# Redesigning a nanobody against a SWIM-type domain, mutation by mutation

The target is a SWIM-type domain-containing protein from Acrocarpospora.

Target sequence: MAARSLHELAESQLSATTPQARIRGRELEMAGAVQVLRFTPRMVVAEVDDSTTRVEMGVTDEYLWWYCSCVEGRTGAFCGHCVATALAIGRTPR

Starting nanobody, numbered sequentially from its first residue: QVQLQESGGGLVQPGGSLTLSCAASGYSSEIPFVGWFRQAPGKENEGVAAIYTNIGYTTYADSVKGRFTISRDNAKDTVYLRMNSLKPEDTAIYYCASGRSVGLSRSNYRYWGQGTQVTVSS

This is the structural model for those sequences.
Amino acid sequence: MAARSLHELAESQLSATTPQARIRGRELEMAGAVQVLRFTPRMVVAEVDDSTTRVEMGVTDEYLWWYCSCVEGRTGAFCGHCVATALAIGRTPR
Amino acid sequence: QVQLQESGGGLVQPGGSLTLSCAASGYSSEIPFVGWFRQAPGKENEGVAAIYTNIGYTTYADSVKGRFTISRDNAKDTVYLRMNSLKPEDTAIYYCASGRSVGLSRSNYRYWGQGTQVTVSS
């Protein structure tokens, strides 16, 4: 079976994420607040226009990990900025 | 194979210092979050310190702030816990772990070492 991608694993993380974070992340993504700075099969770096927040996410052996510079994200939470980034990298490319 | 190996534990007098090491190999050396946890007899396992090795961001439990320092070795896949001003309450088995974020909750960590004993006694 093929290994799941960063996008697929980030999407699956949404079900374990709080409703508040999902709502906020969707709002930010729909508003075009996510600027993807680097995107490879194993890692994404993004800036989110919500107090200039930095998100880093990656996958190692199908194990998703994440970091966000906001107050909530620095406690280890998959925050609204992480959600917004996950949604942004899941959009159909042009 | 994910492997984590702690070393550096031992017996020390109150006020003394120890440095613990955590060597990672396999996939755990590629996961950029490392934490230290401890478990004293009859107590819950608790998070002590964590580091996001990509940028060096660190976090600490309130009980160890100002006394313990987590750091990494850029040349090797090794993370350190420098423990100063040790107290009898710091007596525990110390575990390193590799996980998905900088939180100090056990649920953020997937891979665990075998543990190293630290005993603070006069």

Every structure here is a computed model, and every verdict on binding is a prediction drawn from such models, not a laboratory measurement.

## Y to F at position 52, with S to G at position 101

The first candidate changes two loops of the starting design. In CDR2, Y52 hydrogen-bonds to the target's E56 and packs against E56, W65 and Y67. In CDR3, S101 sits against W66 and G76, and its side chain hydrogen-bonds to the backbone of G76.

The candidate looks like a much worse binder than the starting design, by prediction, so the starting design remains the current lead. F52 keeps the same packing but has lost the hydrogen bond to E56, although the binder's N54 now makes one. G101 has only slight contact with W66. Both mutations remove a hydroxyl group, which may be the cost, but the pair can't be separated.

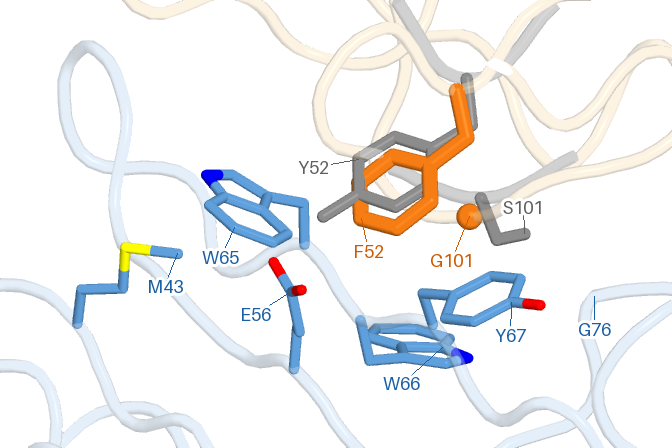
Y52F and S101G near target residues E56, W65, W66, Y67 and G76, with the old side chains in gray, the new ones in orange and the target in blue. These views use one predicted model apiece and draw its polar contacts as dashes; the description keeps to bonds found in a majority of the models.

## G to S at position 99, with R to K at position 100

Both mutations fall in CDR3. G99 only grazes the target's Y63. R100 does more: its side chain hydrogen-bonds to Y63 and packs against Y63, W65 and W66, while its backbone pairs with that of W66.

Carrying S99 and K100, the complex is predicted to be far less stable than the current lead, which stays in place. Neither new residue is positioned with confidence, so the contacts can't explain the result. Lysine keeps arginine's positive charge, which suggests that charge alone isn't enough here, though the change at G99 may also be to blame.

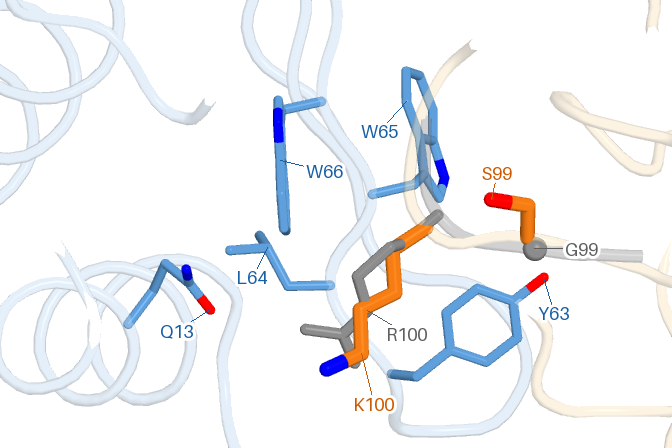
G99S and R100K near target residues Y63, L64, W65 and W66.

## Y to A at position 27, with S to W at position 101

Y27, in CDR1, packs against the target's D61. S101 is the small CDR3 residue resting on W66 and G76, with its hydrogen bond to the backbone of G76.

Predicted binding after these two mutations is strongly reduced, tentatively, and the lead doesn't change. The model gives no reliable placement for A27 or W101. One mutation strips away an aromatic ring and the other puts a very large one where a small residue sat. Either could plausibly hurt, and the contacts don't say which.

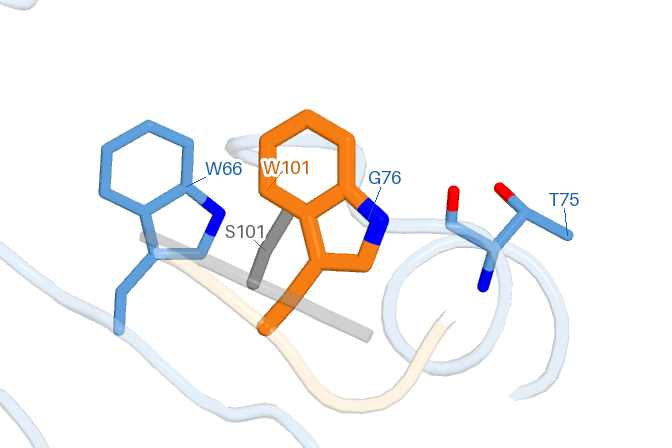
S101W near target residues W66, T75 and G76.

## R to V at position 100, with S to Y at position 101

These CDR3 neighbors both touch the target in the current lead: R100 through Y63, W65 and W66, and S101 through W66 and G76.

This candidate looks like a far worse binder than the current lead, as predicted, and is set aside. Neither V100 nor Y101 has a trustworthy position in the model. Valine can't replace arginine's side-chain hydrogen bond, and tyrosine is much bulkier than serine. Both are reasonable suspects, but they were changed together.

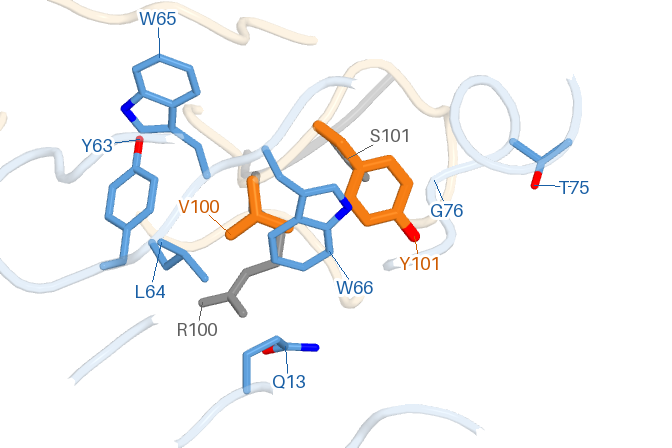
R100V and S101Y near target residues Y63, W65, W66 and G76.

## N to V at position 108, with Y to R at position 109

This pair lies toward the far end of CDR3. The backbone of N108 hydrogen-bonds to the target's Y63, and Y109 has slight contact with the same tyrosine.

Carrying V108 and R109, the complex appears far less stable than the current lead, according to the prediction, so neither mutation is kept. Neither residue is confidently placed. Since N108 bonds through its backbone, losing its side chain doesn't directly remove that bond. The new side chains may instead disturb the loop's shape, but the contacts leave this open.

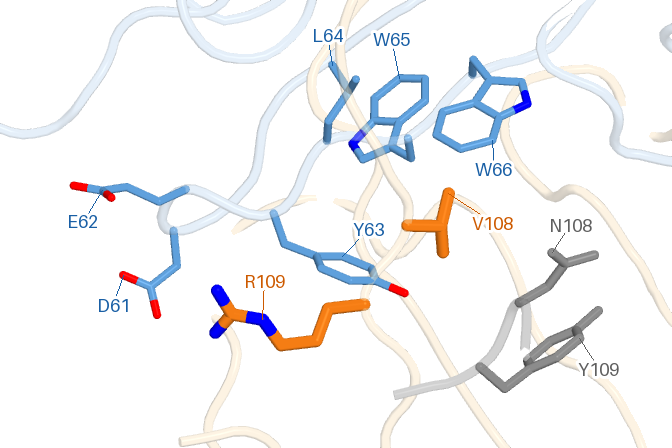
N108V and Y109R, laid onto the earlier design's pose, near target residues D61, Y63 and W65.

## E to Y at position 30, with R to N at position 100

In CDR1, the backbone of E30 hydrogen-bonds to the target's T60. R100 still has its hydrogen bond to Y63, its packing on Y63, W65 and W66, and its backbone pairing with W66.

Predicted binding after the two mutations is improved, tentatively. Both are carried forward, and this candidate becomes the current lead.

Y30 has only light contact with T60. N100 keeps the backbone pairing and the packing on W66, while its side chain now hydrogen-bonds to the backbone of L64. Nearby, Y111 of the binder comes to rest on Y63. A short polar side chain may suit this spot better than a long charged one, but Y30 could equally account for the gain.

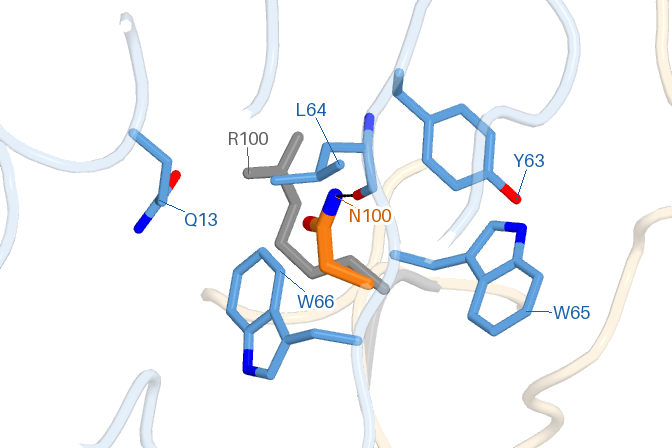
R100N near target residues Y63, L64, W65 and W66.

## T to H at position 59, with R to K at position 110

T59, in CDR2, has no lasting contact with the target. R110, in CDR3, packs against Y63.

This candidate looks like a better binder than the current lead, as predicted. H59 and K110 are both retained, and the lead moves on.

H59 now packs against the target's T75, while K110 stays on Y63. Y57 gains a hydrogen bond to the backbone of R74. There are losses too, including N100's bond to the backbone of L64. The larger histidine reaching a new neighbor may help, though the gain can't be assigned to either mutation.

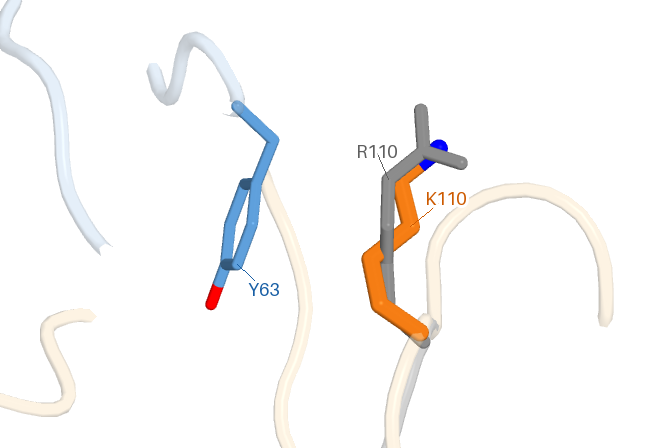
R110K near target residue Y63.

## Y to K at position 52, with S to V at position 101

Y52 still hydrogen-bonds to E56 and packs on E56, W65 and Y67. S101 rests on W66 and G76 and hydrogen-bonds to the backbone of G76.

Carrying K52 and V101, the complex is predicted to be far less stable than the current lead, which is unchanged. K52 does form a salt bridge with E56, and it still packs on Y67, but contact with W65 is gone. V101 keeps its packing and loses its hydrogen bond. Swapping an aromatic ring for a charged chain among aromatic target residues may cost more than the salt bridge returns, although V101 could share the blame.

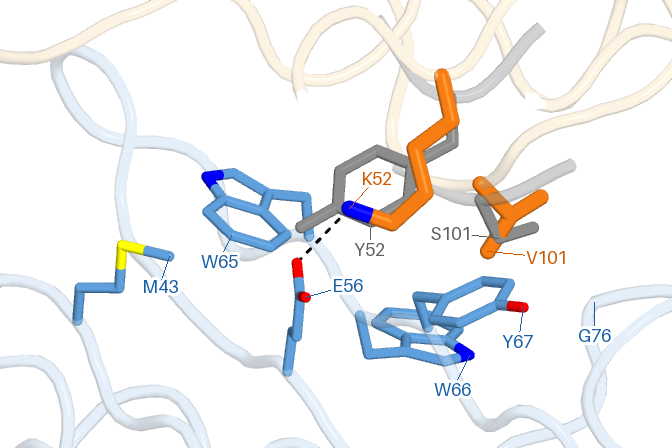
Y52K and S101V near target residues E56, W65, W66, Y67 and G76.

## Y to K at position 52, with K to P at position 110

Here the same lysine at 52 comes with a different partner. Y52 has the contacts just described, and K110 packs on Y63.

Predicted binding is again greatly reduced, tentatively, and the lead holds. K52 makes its salt bridge with E56 and packs on Y67, once more without W65. P110 still rests on Y63, so lost contact there isn't the explanation. The loss of the ring at 52 is a consistent suspect, but proline's rigidity could also matter.

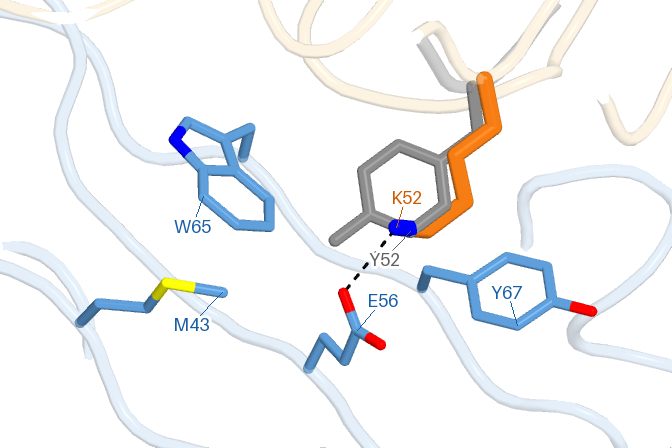
Y52K near target residues E56, W65 and Y67.

## Y to G at position 57

This single mutation is in CDR2. Y57 packs on the target's Y67 and R74, and its side chain hydrogen-bonds to the backbone of R74.

The candidate looks like a worse binder than the current lead, by prediction, and is dropped. G57 has only faint contact with Y67. New hydrogen bonds appear elsewhere, from S98 to Y63 and from Y111 to D61, but they don't seem to compensate. The likely reason is simple: glycine has no side chain with which to cover Y67 and R74.

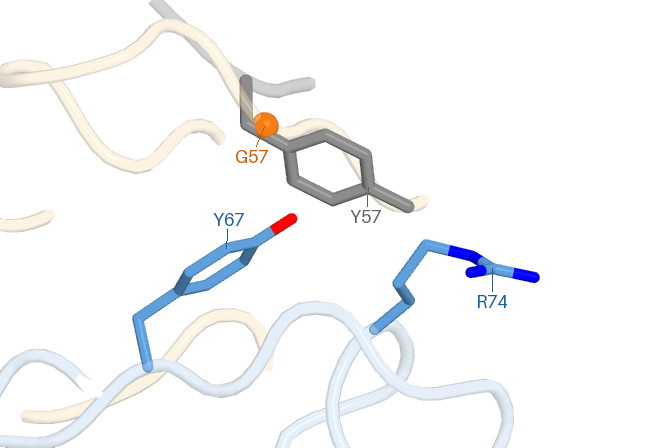
Y57G near target residues Y67 and R74.

## S to Y at position 98, with V to G at position 102

Both residues belong to CDR3. S98 has slight contact with Y63, and V102 packs on T75.

Carrying Y98 and G102, the complex appears much less stable than the current lead, in the model's estimate, so neither is adopted. Y98 gains no real hold on Y63 despite its size, and G102 only skims T75 and G76. H59 also loses its packing on T75, and Y57 its bond to the backbone of R74. Trading valine for glycine removes greasy surface, which may contribute, but the bulk added at 98 may too.

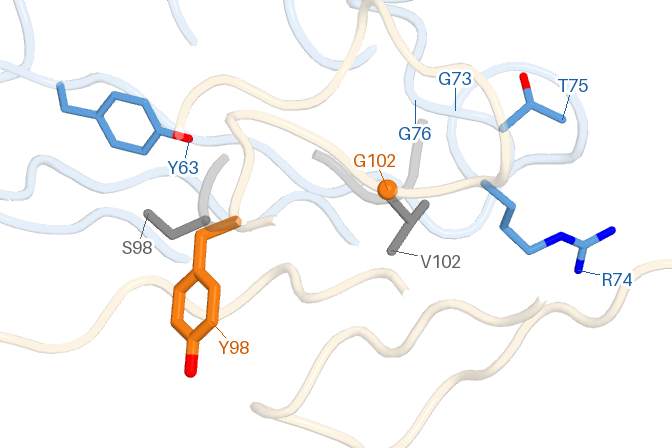
S98Y and V102G near target residues Y63, R74, T75 and G76.

## F to I at position 33

F33, in CDR1, packs against the target's W65 and W66. This mutation is made alone.

Predicted binding after it is improved, tentatively. I33 is carried forward in a new current lead.

The surprise is that I33 touches W65 and W66 only lightly. Elsewhere, S98 now hydrogen-bonds to Y63, N100 to the backbone of L64, and Y111 to D61, while N100 gives up its packing on Y63 and W65. A smaller side chain may ease crowding and let neighboring residues settle, though that is an inference.

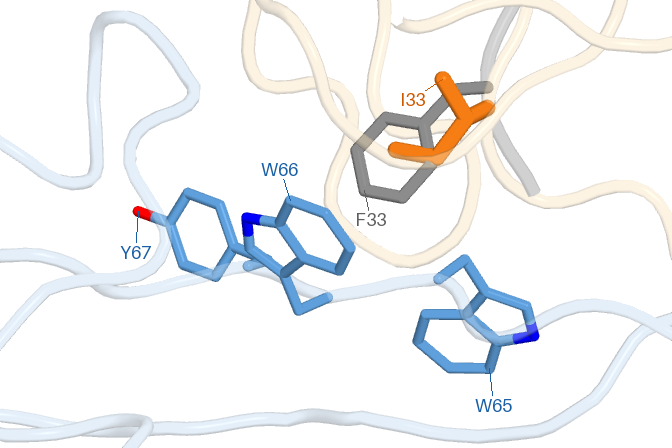
F33I near target residues W65, W66 and Y67.

## S to T at position 98, with G to I at position 99

S98 now hydrogen-bonds to Y63, and G99 lightly touches Y63 and W65.

This candidate looks like a far worse binder than the current lead, as predicted, and is rejected. T98 has no lasting contact with the target, even though threonine keeps a hydroxyl. I99 packs on Y63, and N54 loses its hydrogen bond to E56. Extra bulk in this tight stretch of CDR3 may be the problem, with the two mutations inseparable.

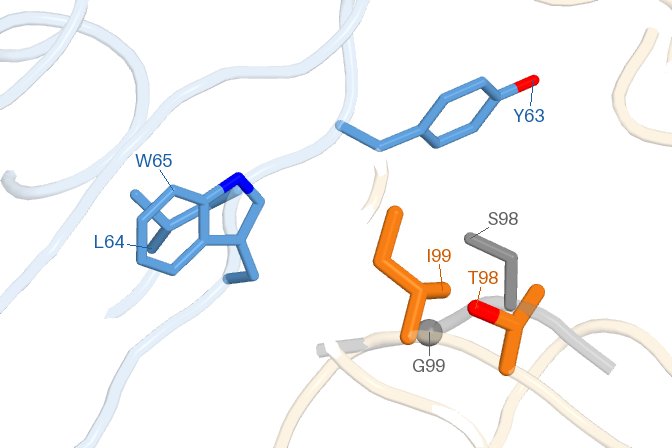
S98T and G99I near target residues Y63, L64 and W65.

## Y to H at position 57

Position 57 returns with a different replacement. Y57 packs on Y67 and R74 and hydrogen-bonds to the backbone of R74.

Carrying H57, the complex is predicted to be about as stable as the current lead, so Y57 stays. H57 reproduces all of those contacts, and V102 regains packing on T75. Histidine is also aromatic and polar, which probably explains why so little changes.

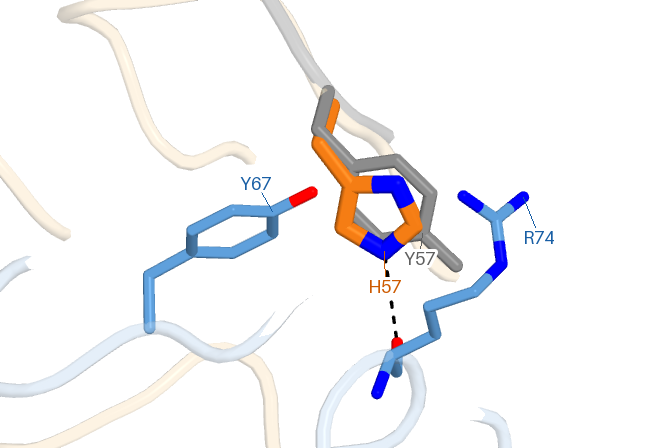
Y57H near target residues Y67 and R74.

## I to W at position 33

I33 makes light contact with W65 and W66. This mutation replaces it with the largest aromatic residue.

Predicted binding is sharply reduced, tentatively, and I33 is kept. W33 actually gains contacts of its own: it packs on Y67 and hydrogen-bonds to the backbone of W66. But H59 loses its packing on T75, and N100 its bond to the backbone of L64. The bulk of tryptophan may push neighbors out of place.

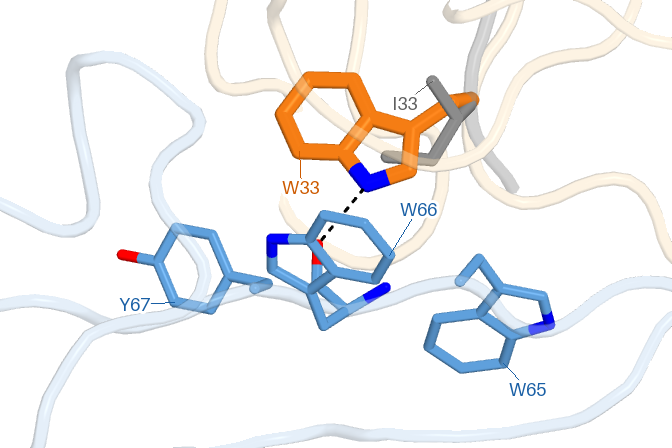
I33W near target residues W65, W66 and Y67.

## S to D at position 101

S101 packs on W66 and G76 and hydrogen-bonds to the backbone of G76. Here it changes alone.

The candidate looks like a far worse binder than the current lead, by prediction, and isn't carried forward. D101 has no dependable position, so the contacts don't show why. Aspartate is larger than serine and negatively charged, and either property may be unwelcome here.

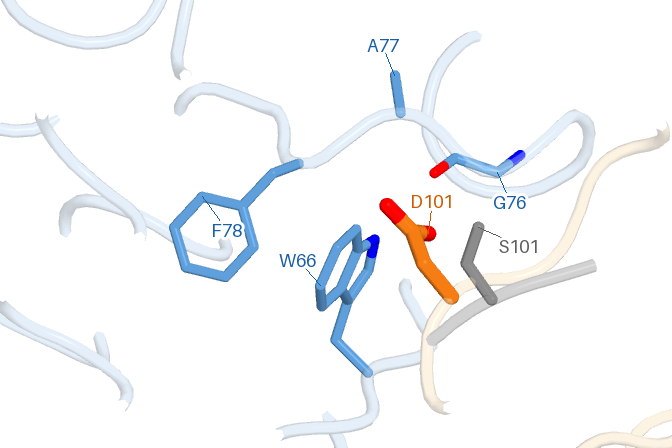
S101D, laid onto the earlier design's pose, near target residues W66 and G76.

## The overall best design

The best design is the one that introduced I33. It carries Y30, I33, H59, N100 and K110, and is predicted to bind far better than the starting nanobody.

Final sequence: QVQLQESGGGLVQPGGSLTLSCAASGYSSYIPIVGWFRQAPGKENEGVAAIYTNIGYTHYADSVKGRFTISRDNAKDTVYLRMNSLKPEDTAIYYCASGNSVGLSRSNYKYWGQGTQVTVSS

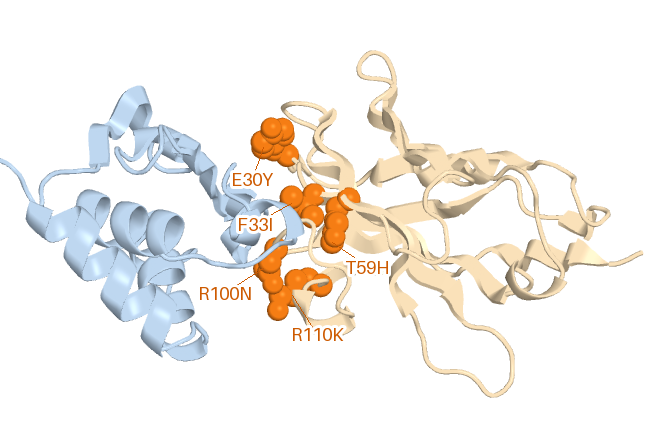
The whole final complex, with the target in pale blue, the binder in pale orange and the side chains that differ from the start as orange spheres.

## What this target wants from a binder

The target offers a strip of aromatic residues, Y63, W65, W66 and Y67, edged by E56 on one side and by R74, T75 and G76 on another. The predictions favor meeting it with a few aromatic side chains in CDR2 and small, polar ones in CDR3.

At position 52, keep tyrosine, which combines a ring with a hydrogen bond to E56. Phenylalanine and lysine each supply only part of that, and every candidate carrying them fares far worse, though always alongside another mutation. At 57, favor an aromatic, polar side chain: histidine matches tyrosine, while glycine is worse.

At 101, keep serine. Aspartate alone is strongly unfavorable, and glycine, valine, tyrosine and tryptophan all appear in failing pairs. At 98 and 99, serine and glycine look best left alone, again on paired evidence.

At 33, avoid bulk: isoleucine is favored over phenylalanine, and tryptophan is much worse, even with more contacts of its own. At 100, asparagine is the promising choice, although its gain came together with Y30. H59 and K110 likewise arrived as a pair, so their separate worth is unknown.

The broader lesson is that a new contact doesn't guarantee a better prediction. The salt bridge from K52 and the hydrogen bond from W33 both appear in candidates that fall well behind. What a mutation does to its neighbors deserves as much attention as what it touches.